# Fitting a nanobody to a charged helical surface

A helical surface rich in charged side chains is awkward to bind. Its glutamates, lysines and arginines are comfortable in water, so a binder that covers them must replace the hydrogen bonds they lose, while also reaching the leucines and isoleucines between them. That was the problem posed by this target, a valyl-tRNA synthetase tRNA-binding arm domain-containing protein from Bacterioplanoides.

Target sequence: MAATIDAPQSGTEQSQNDQITQLEQEIQRISNKLSNSGYVSKAPAAAIEKERIRLEKFEQSLKTLRERQAS

The starting binder was a nanobody (VHH) of 123 residues: QVQLQESGGGLVQAGGSLRLSCTASGRTSSIFSTGWFRQAPGKEREFVATVSRFTRVTDYADSVKGRFTISRDNAKNTVYLQMNSLKPEDTAVYYCAAQVNYGRFLPSSVDYWGQGTQVTVSS

Computed backbone of the complex, before any changes:
Amino acid sequence: MAATIDAPQSGTEQSQNDQITQLEQEIQRISNKLSNSGYVSKAPAAAIEKERIRLEKFEQSLKTLRERQAS
Amino acid sequence: QVQLQESGGGLVQAGGSLRLSCTASGRTSSIFSTGWFRQAPGKEREFVATVSRFTRVTDYADSVKGRFTISRDNAKNTVYLQMNSLKPEDTAVYYCAAQVNYGRFLPSSVDYWGQGTQVTVSS
């Protein structure tokens, strides 16, 4: 167990708004990929499923963050 | 290039149930999210429910949680809204809505609208 300092360092800073923005960008990127017929027709089924699983995890994470902000 | 057709609306007594259907035709591969909005007379169109095309992630307006269930049949290009325990306050025109890009499911982000189906809940 290595102790890691989570405080912002060297100009790097994370906030819930930054996390939401990053999730939205990743969701959009994966969504664009899965809607692209060129990708979907060429990629192995396993790769497409991995992208779908990643998308679902990101969508759920975003939903949870937005629910906590609303409360 | 996407057409959305709702069906299943009607008149029902309070406490009753209805199931709405929304079938998409055309270039349906471009859709990322499909869902429902509703509009009562004199009110703004409000979000009801949405479901992701590629995942099973759903979301609901607080006013319908526990009573309404959205589901998707990808083979039929159809999204369903099962409405249980209906109240007079649920009376509205229900619109199927689809968006091409993922984001908050807001009227301004909707790319395709259905024509709407009337749901009337009598007391």

Residues are numbered sequentially along each chain, not by an antibody scheme. Every structure and every effect on binding described here came from a computer model, and none was measured.

The starting nanobody used all three of its binding loops. In CDR1, Phe32 lay against target Ser31. In CDR2, Phe54 covered target Leu34, Ser35 and Leu55, while Ser52 and Thr55 hydrogen-bonded to target Glu59. In CDR3, Tyr102 rested on target Ile27 and Leu62, and Arg104 sat beside target Arg66. A script chose the mutations and applied each to the best design so far.

Trial 1. R56S, in CDR2, was predicted to improve binding over the starting design. The binder's Arg56 had only grazed target Glu56, despite their opposite charges, whereas the much shorter serine formed a hydrogen bond to it. A hydroxyl held close to the backbone may have been easier to position than the tip of a flexible arginine. Binder Tyr102 also gained packing against target Gln28, so the benefit need not have been purely local. The mutation was kept.

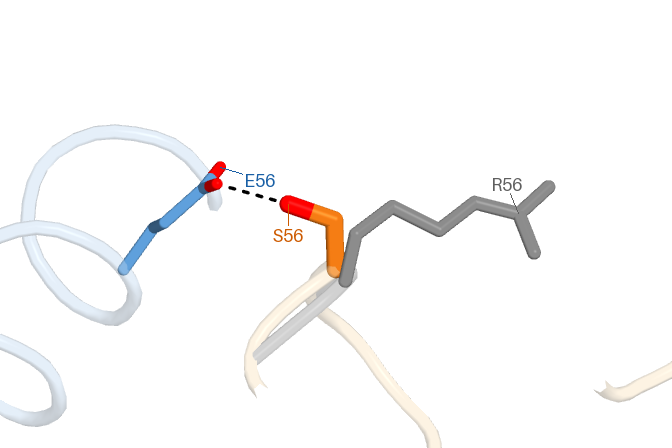
R56S beside target Glu56, with the old side chain in gray, the new one in orange and the target residue in blue. Each close-up shows one of several predicted models, with close polar atoms joined by dashes; the text follows the consensus of the predictions, so the two can differ.

Trial 2. With S52R, also in CDR2, predicted binding was far weaker. Binder Ser52 had hydrogen-bonded to target Glu59. Arginine merely leaned against that glutamate and brought its positive charge close to target Arg66. The apparent chance of a salt bridge thus seems to have cost a hydrogen bond and added repulsion, and serine stayed.

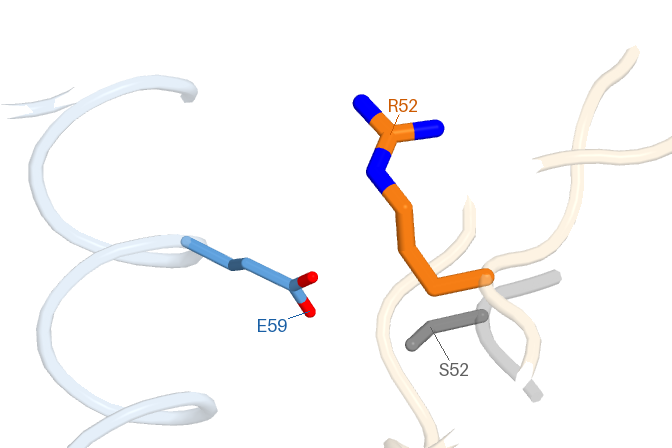
S52R, shown with target Glu59.

Trial 3. V57L ranked far worse than the best design so far and was dropped. Valine at this CDR2 position touched both Glu56 and Glu59 of the target, while leucine touched only Glu59. Leucine is longer and branches farther from the backbone, which may have suited the loop poorly, but the lost contact alone hardly explains so large a penalty.

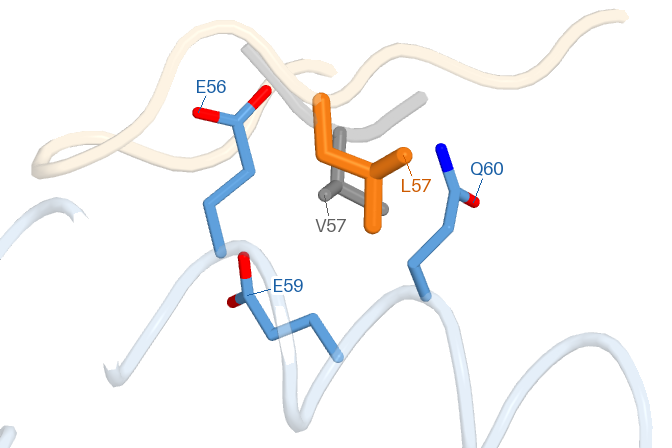
V57L near target Glu56, Glu59 and Gln60.

Trial 4. T58R, next along CDR2, was predicted to impair binding. Either residue hydrogen-bonded to target Lys63 through its backbone, so arginine added no contact of its own. Farther away, binder Tyr102 lost its packing against target Gln28, which suggests an indirect cost. Threonine was retained.

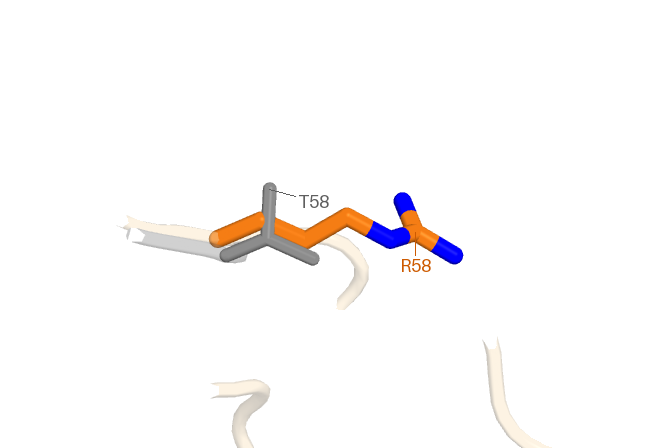
T58R, with no target residue close enough to be drawn.

Trial 5. S52A was predicted to diminish binding and was set aside. Alanine is serine without the hydroxyl, and it had only a glancing contact with target Glu59 in place of a hydrogen bond. The bonds from binder Ser56 to target Glu56 and from binder Tyr102 to target Arg66, present in the best design so far, disappeared too. Small size was apparently not enough at position 52, and the hydroxyl itself seemed to matter.

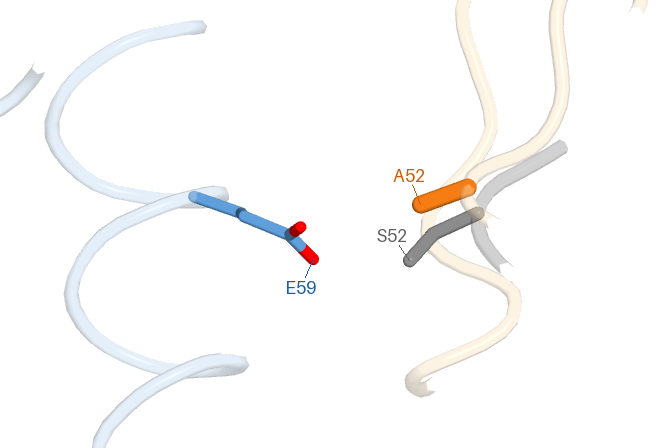
S52A beside target Glu59.

Trial 6. F32L, in CDR1, was predicted to boost binding. In the best design so far, the phenylalanine lay against target Ile27 and Ser31, and leucine kept only the Ser31 contact. However, the backbone of binder Ser29 gained a hydrogen bond to target Ser35, and binder Phe54 reached target Ser31, although binder Tyr102 lost its bond to target Arg66. Removing the bulky ring may have let nearby residues settle against the helix. Leucine was carried forward along with Ser56.

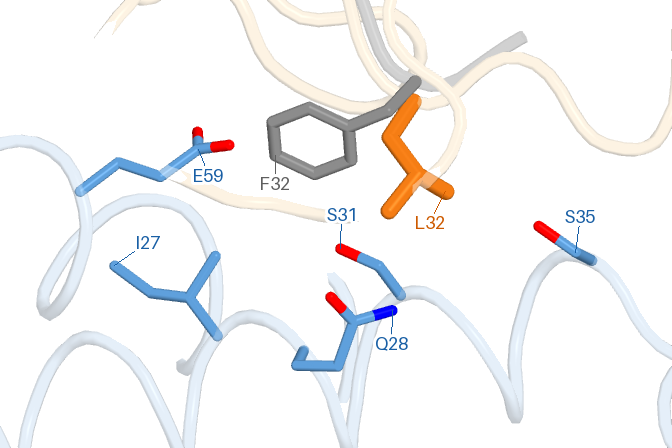
F32L among target Ile27, Gln28, Ser31, Ser35 and Glu59.

Trial 7. S52R, repeated with Leu32 in place, ranked worse. Arginine again traded the hydrogen bond to target Glu59 for simple packing and approached the like charge of target Arg66. The binder also lost the bond from Ser29 to target Ser35 and the contact between Asp59 and target Lys63. The change in CDR1 had not made arginine acceptable here, so Ser52 remained.

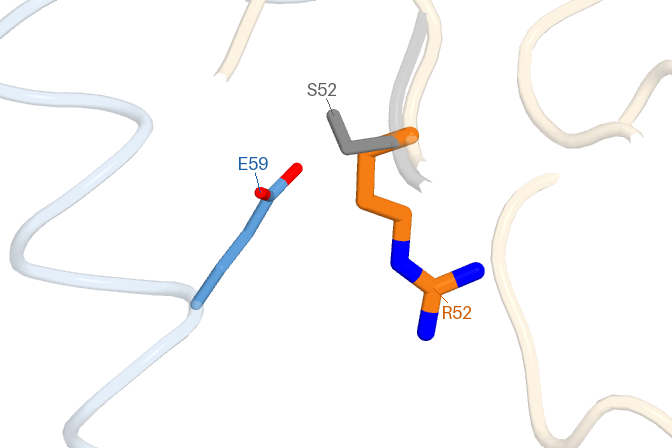
S52R in the Leu32 design, with target Glu59.

Trial 8. R104Y, in CDR3, was predicted to be severely damaging and was discarded. Binder Arg104 had lain against target Arg66, a pairing of like charges that looked like a flaw. With tyrosine, however, the nanobody could not be placed reliably on the target, leaving no new contacts to interpret. Arginines can stack their flat charged groups, so the original packing may have been worth more than the repulsion cost.

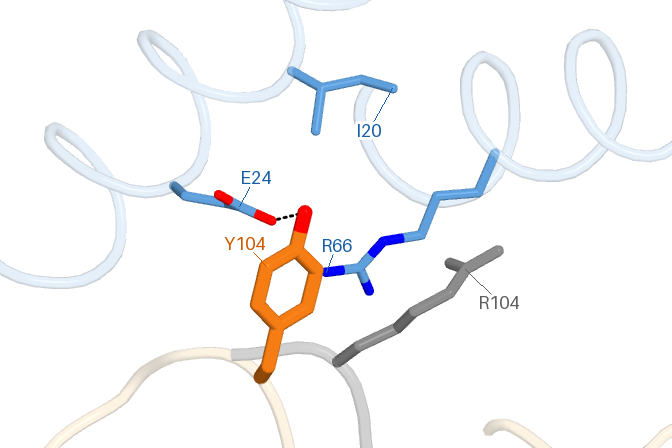
R104Y, shown with target Ile20, Glu24 and Arg66.

Trial 9. S56R, which reversed the first mutation, left predicted binding essentially unchanged. The hydrogen bond to target Glu56 gave way to a marginal contact, while binder Val57 gained packing against that same glutamate. One interaction may have compensated for the other. Serine stayed, but its earlier advantage seemed to depend on the rest of the design.

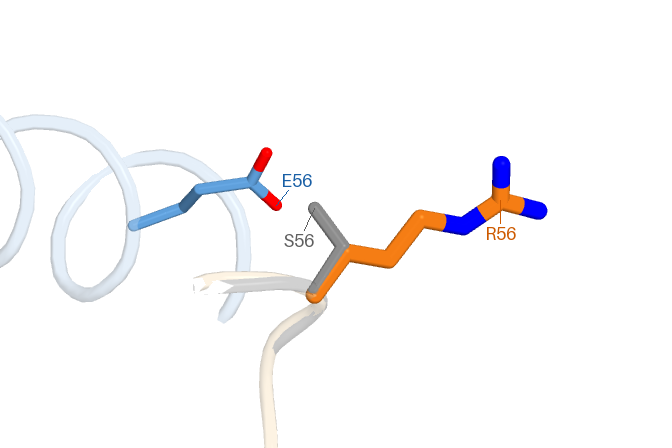
S56R beside target Glu56.

Trial 10. Predicted binding was weaker with S52Y, and the mutation was not kept. Tyrosine rested against target Glu59 without reproducing serine's hydrogen bond. Binder Val57 gained contact with target Glu56, but binder Ser29 and Ser56 lost their bonds to target Ser35 and Glu56, respectively. Tyrosine carries its hydroxyl at the far end of a ring, and this position appeared to need one near the backbone.

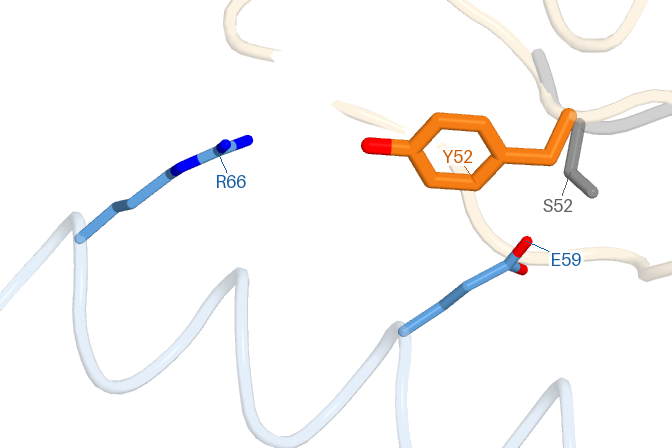
S52Y near target Glu59 and Arg66.

Trial 11. R104W ranked far worse than the best design so far. Tryptophan hardly met target Arg66, against which arginine had packed, and the nanobody shifted on the target. Both aromatic replacements had now removed the like charge at a heavy predicted cost, suggesting that arginine's reach or flexibility helped CDR3 to sit in place. Arg104 was retained.

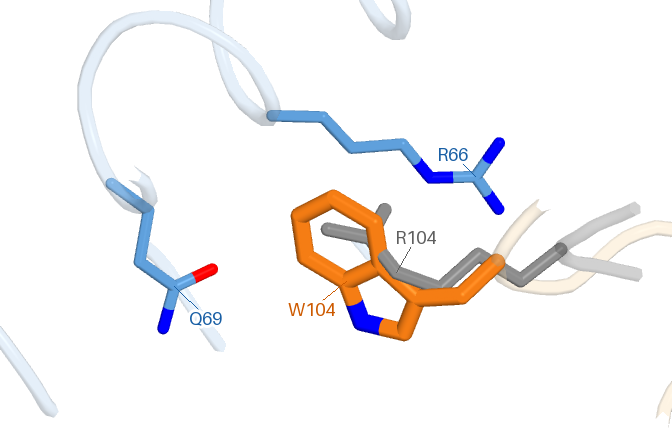
R104W near target Arg66 and Gln69.

Trial 12. L32I was predicted to be advantageous. Both isomers lay against target Ser31, so the direct contact did not distinguish them. The difference appeared in CDR3, where the backbone of binder Val100 gained a hydrogen bond to target Gln28. Moving the side chain's branch closer to the backbone may have adjusted how the loops met the helix. Isoleucine was carried forward.

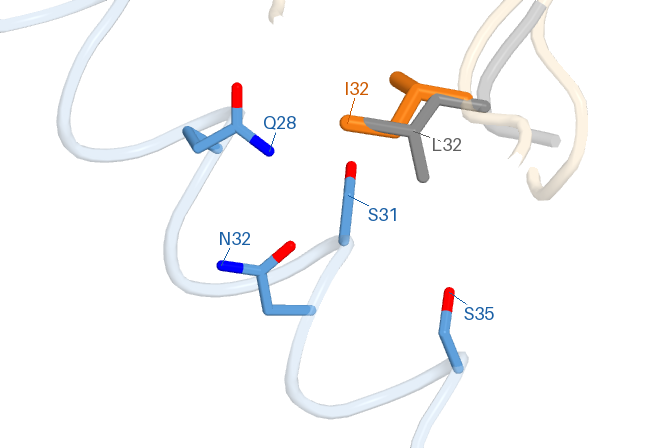
L32I among target Gln28, Ser31, Asn32 and Ser35.

Trial 13. S29A, in CDR1, was predicted to be tolerated, ranking about level with the Ile32 design. The hydrogen bond to target Ser35 came from the binder's backbone, so it survived removal of the hydroxyl, in contrast to the bond at position 52. Binder Val57 also picked up contact with target Glu56, to no evident benefit. Serine was left in place.

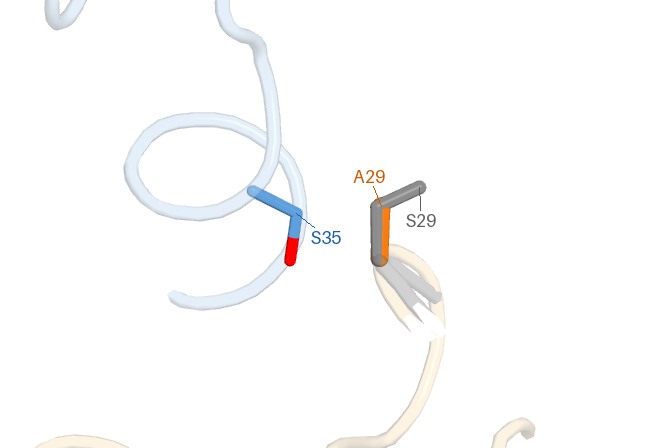
S29A beside target Ser35.

Trial 14. T58Y made predicted binding weaker and was rejected. The backbone bond to target Lys63 persisted and the ring found no new partner, while binder Ser56 lost its hydrogen bond to target Glu56. As with arginine at this position, the visible loss occurred elsewhere. Compact, branched threonine may support the shape of CDR2 better than either larger residue.

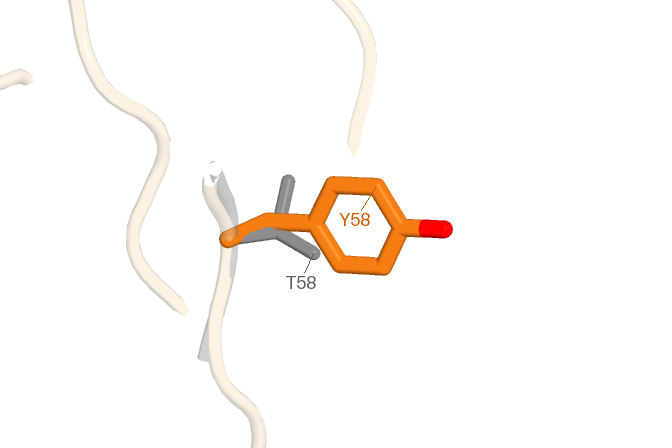
T58Y, with no target residue near enough to appear.

Trial 15. Y102D, in CDR3, was predicted to impair binding greatly. The tyrosine had spread across target Glu24, Ile27 and Leu62, with its backbone hydrogen-bonded to target Gln28. With aspartate, no trustworthy arrangement of the complex emerged. A short, charged side chain would cover those hydrophobic residues poorly and could repel target Glu24, either of which might account for the result. Tyrosine stayed.

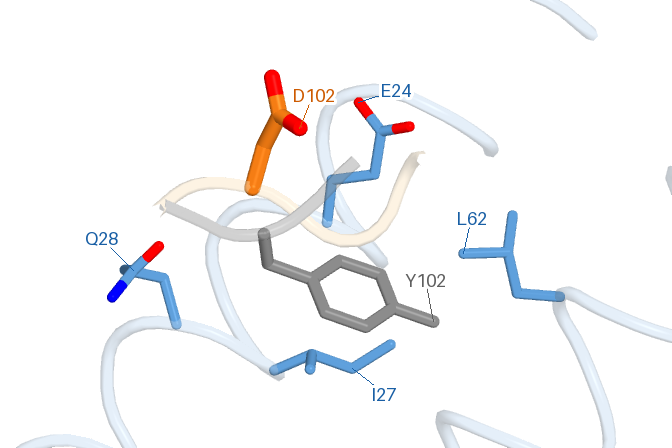
Y102D laid onto the earlier design's pose, with target Glu24, Ile27, Gln28 and Leu62.

Trial 16. S29L ranked worse and was not adopted. The backbone bond to target Ser35 remained and binder Val57 gained contact with target Glu56, just as with alanine, so the contacts do not explain the difference. Leucine may simply have been too bulky or too hydrophobic for this polar spot.

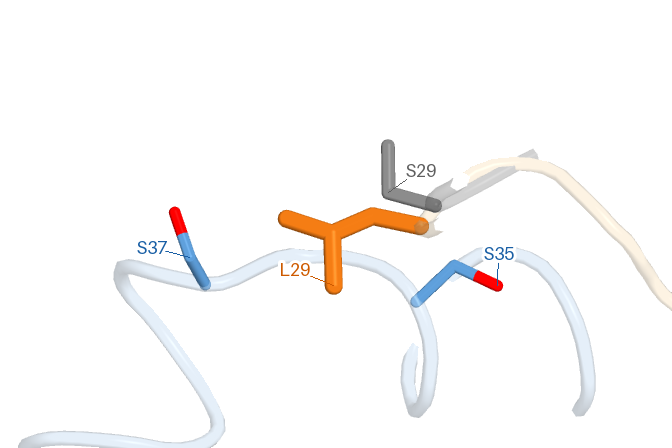
S29L near target Ser35 and Ser37.

Trial 17. I32S was predicted to diminish binding sharply. Isoleucine had rested on target Ser31, whereas serine made no consistent contact with the target. The backbone bond from binder Val100 to target Gln28 vanished, and new packing of binder Tyr102 against that glutamine did not make up for the losses. Position 32 seemed to need some hydrophobic bulk, though less than phenylalanine supplied, and isoleucine was kept.

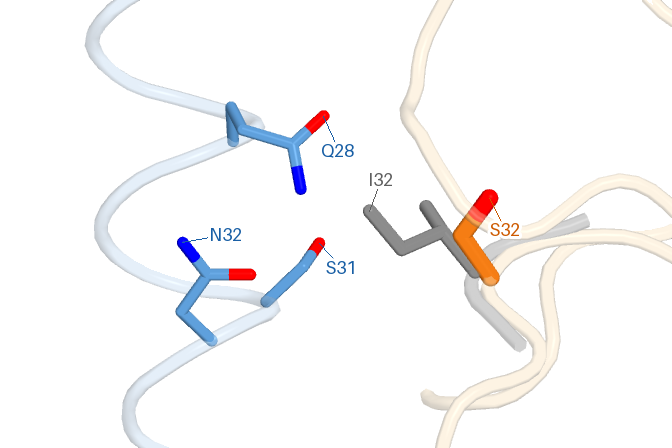
I32S near target Gln28, Ser31 and Asn32.

The best design overall was the one from trial 12, which differed from the start by F32I+R56S, with position 32 reached by way of leucine. It ranked far better than the starting nanobody, and its interface was predicted with confidence.

Final sequence: QVQLQESGGGLVQAGGSLRLSCTASGRTSSIISTGWFRQAPGKEREFVATVSRFTSVTDYADSVKGRFTISRDNAKNTVYLQMNSLKPEDTAVYYCAAQVNYGRFLPSSVDYWGQGTQVTVSS

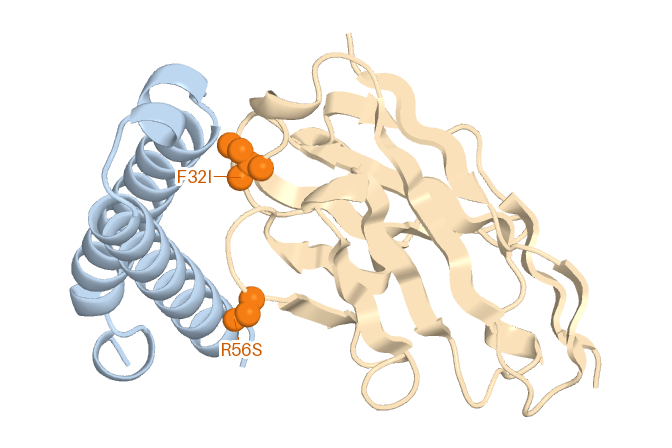
The whole final complex, with the target in pale blue, the binder in pale orange and the side chains changed by F32I+R56S as orange spheres.

For this target, the predictions favored short polar side chains facing the glutamates. Binder Ser52 and Thr55 hydrogen-bonded to target Glu59, and alanine, arginine and tyrosine all ranked below serine at position 52. Ser56 bonded to target Glu56, although arginine did about as well there once position 32 held leucine. Beside them, compact Val57 and Thr58 were preferred to the larger residues tried.

The predictions also favored well-fitted hydrophobic packing. Binder position 32 did best with a medium-sized aliphatic side chain against target Ser31: isoleucine ranked above leucine, leucine above phenylalanine, and serine far below isoleucine. The target's exposed hydrophobic residues were covered by binder aromatics, with Tyr102 over Ile27 and Leu62 and Phe54 over Leu34 and Leu55. Binder Phe54 and Thr55 were never varied, so their importance rests on modelled contacts alone.

The changes to avoid, by these predictions, were added bulk at binder positions 52, 57 and 58, a short acidic residue in place of Tyr102, and leucine at position 29, where serine or alanine sufficed. Charge alone was a poor guide: an arginine placed next to target Glu59 ranked worse, while binder Arg104, lying against target Arg66, was strongly favored over both aromatic replacements.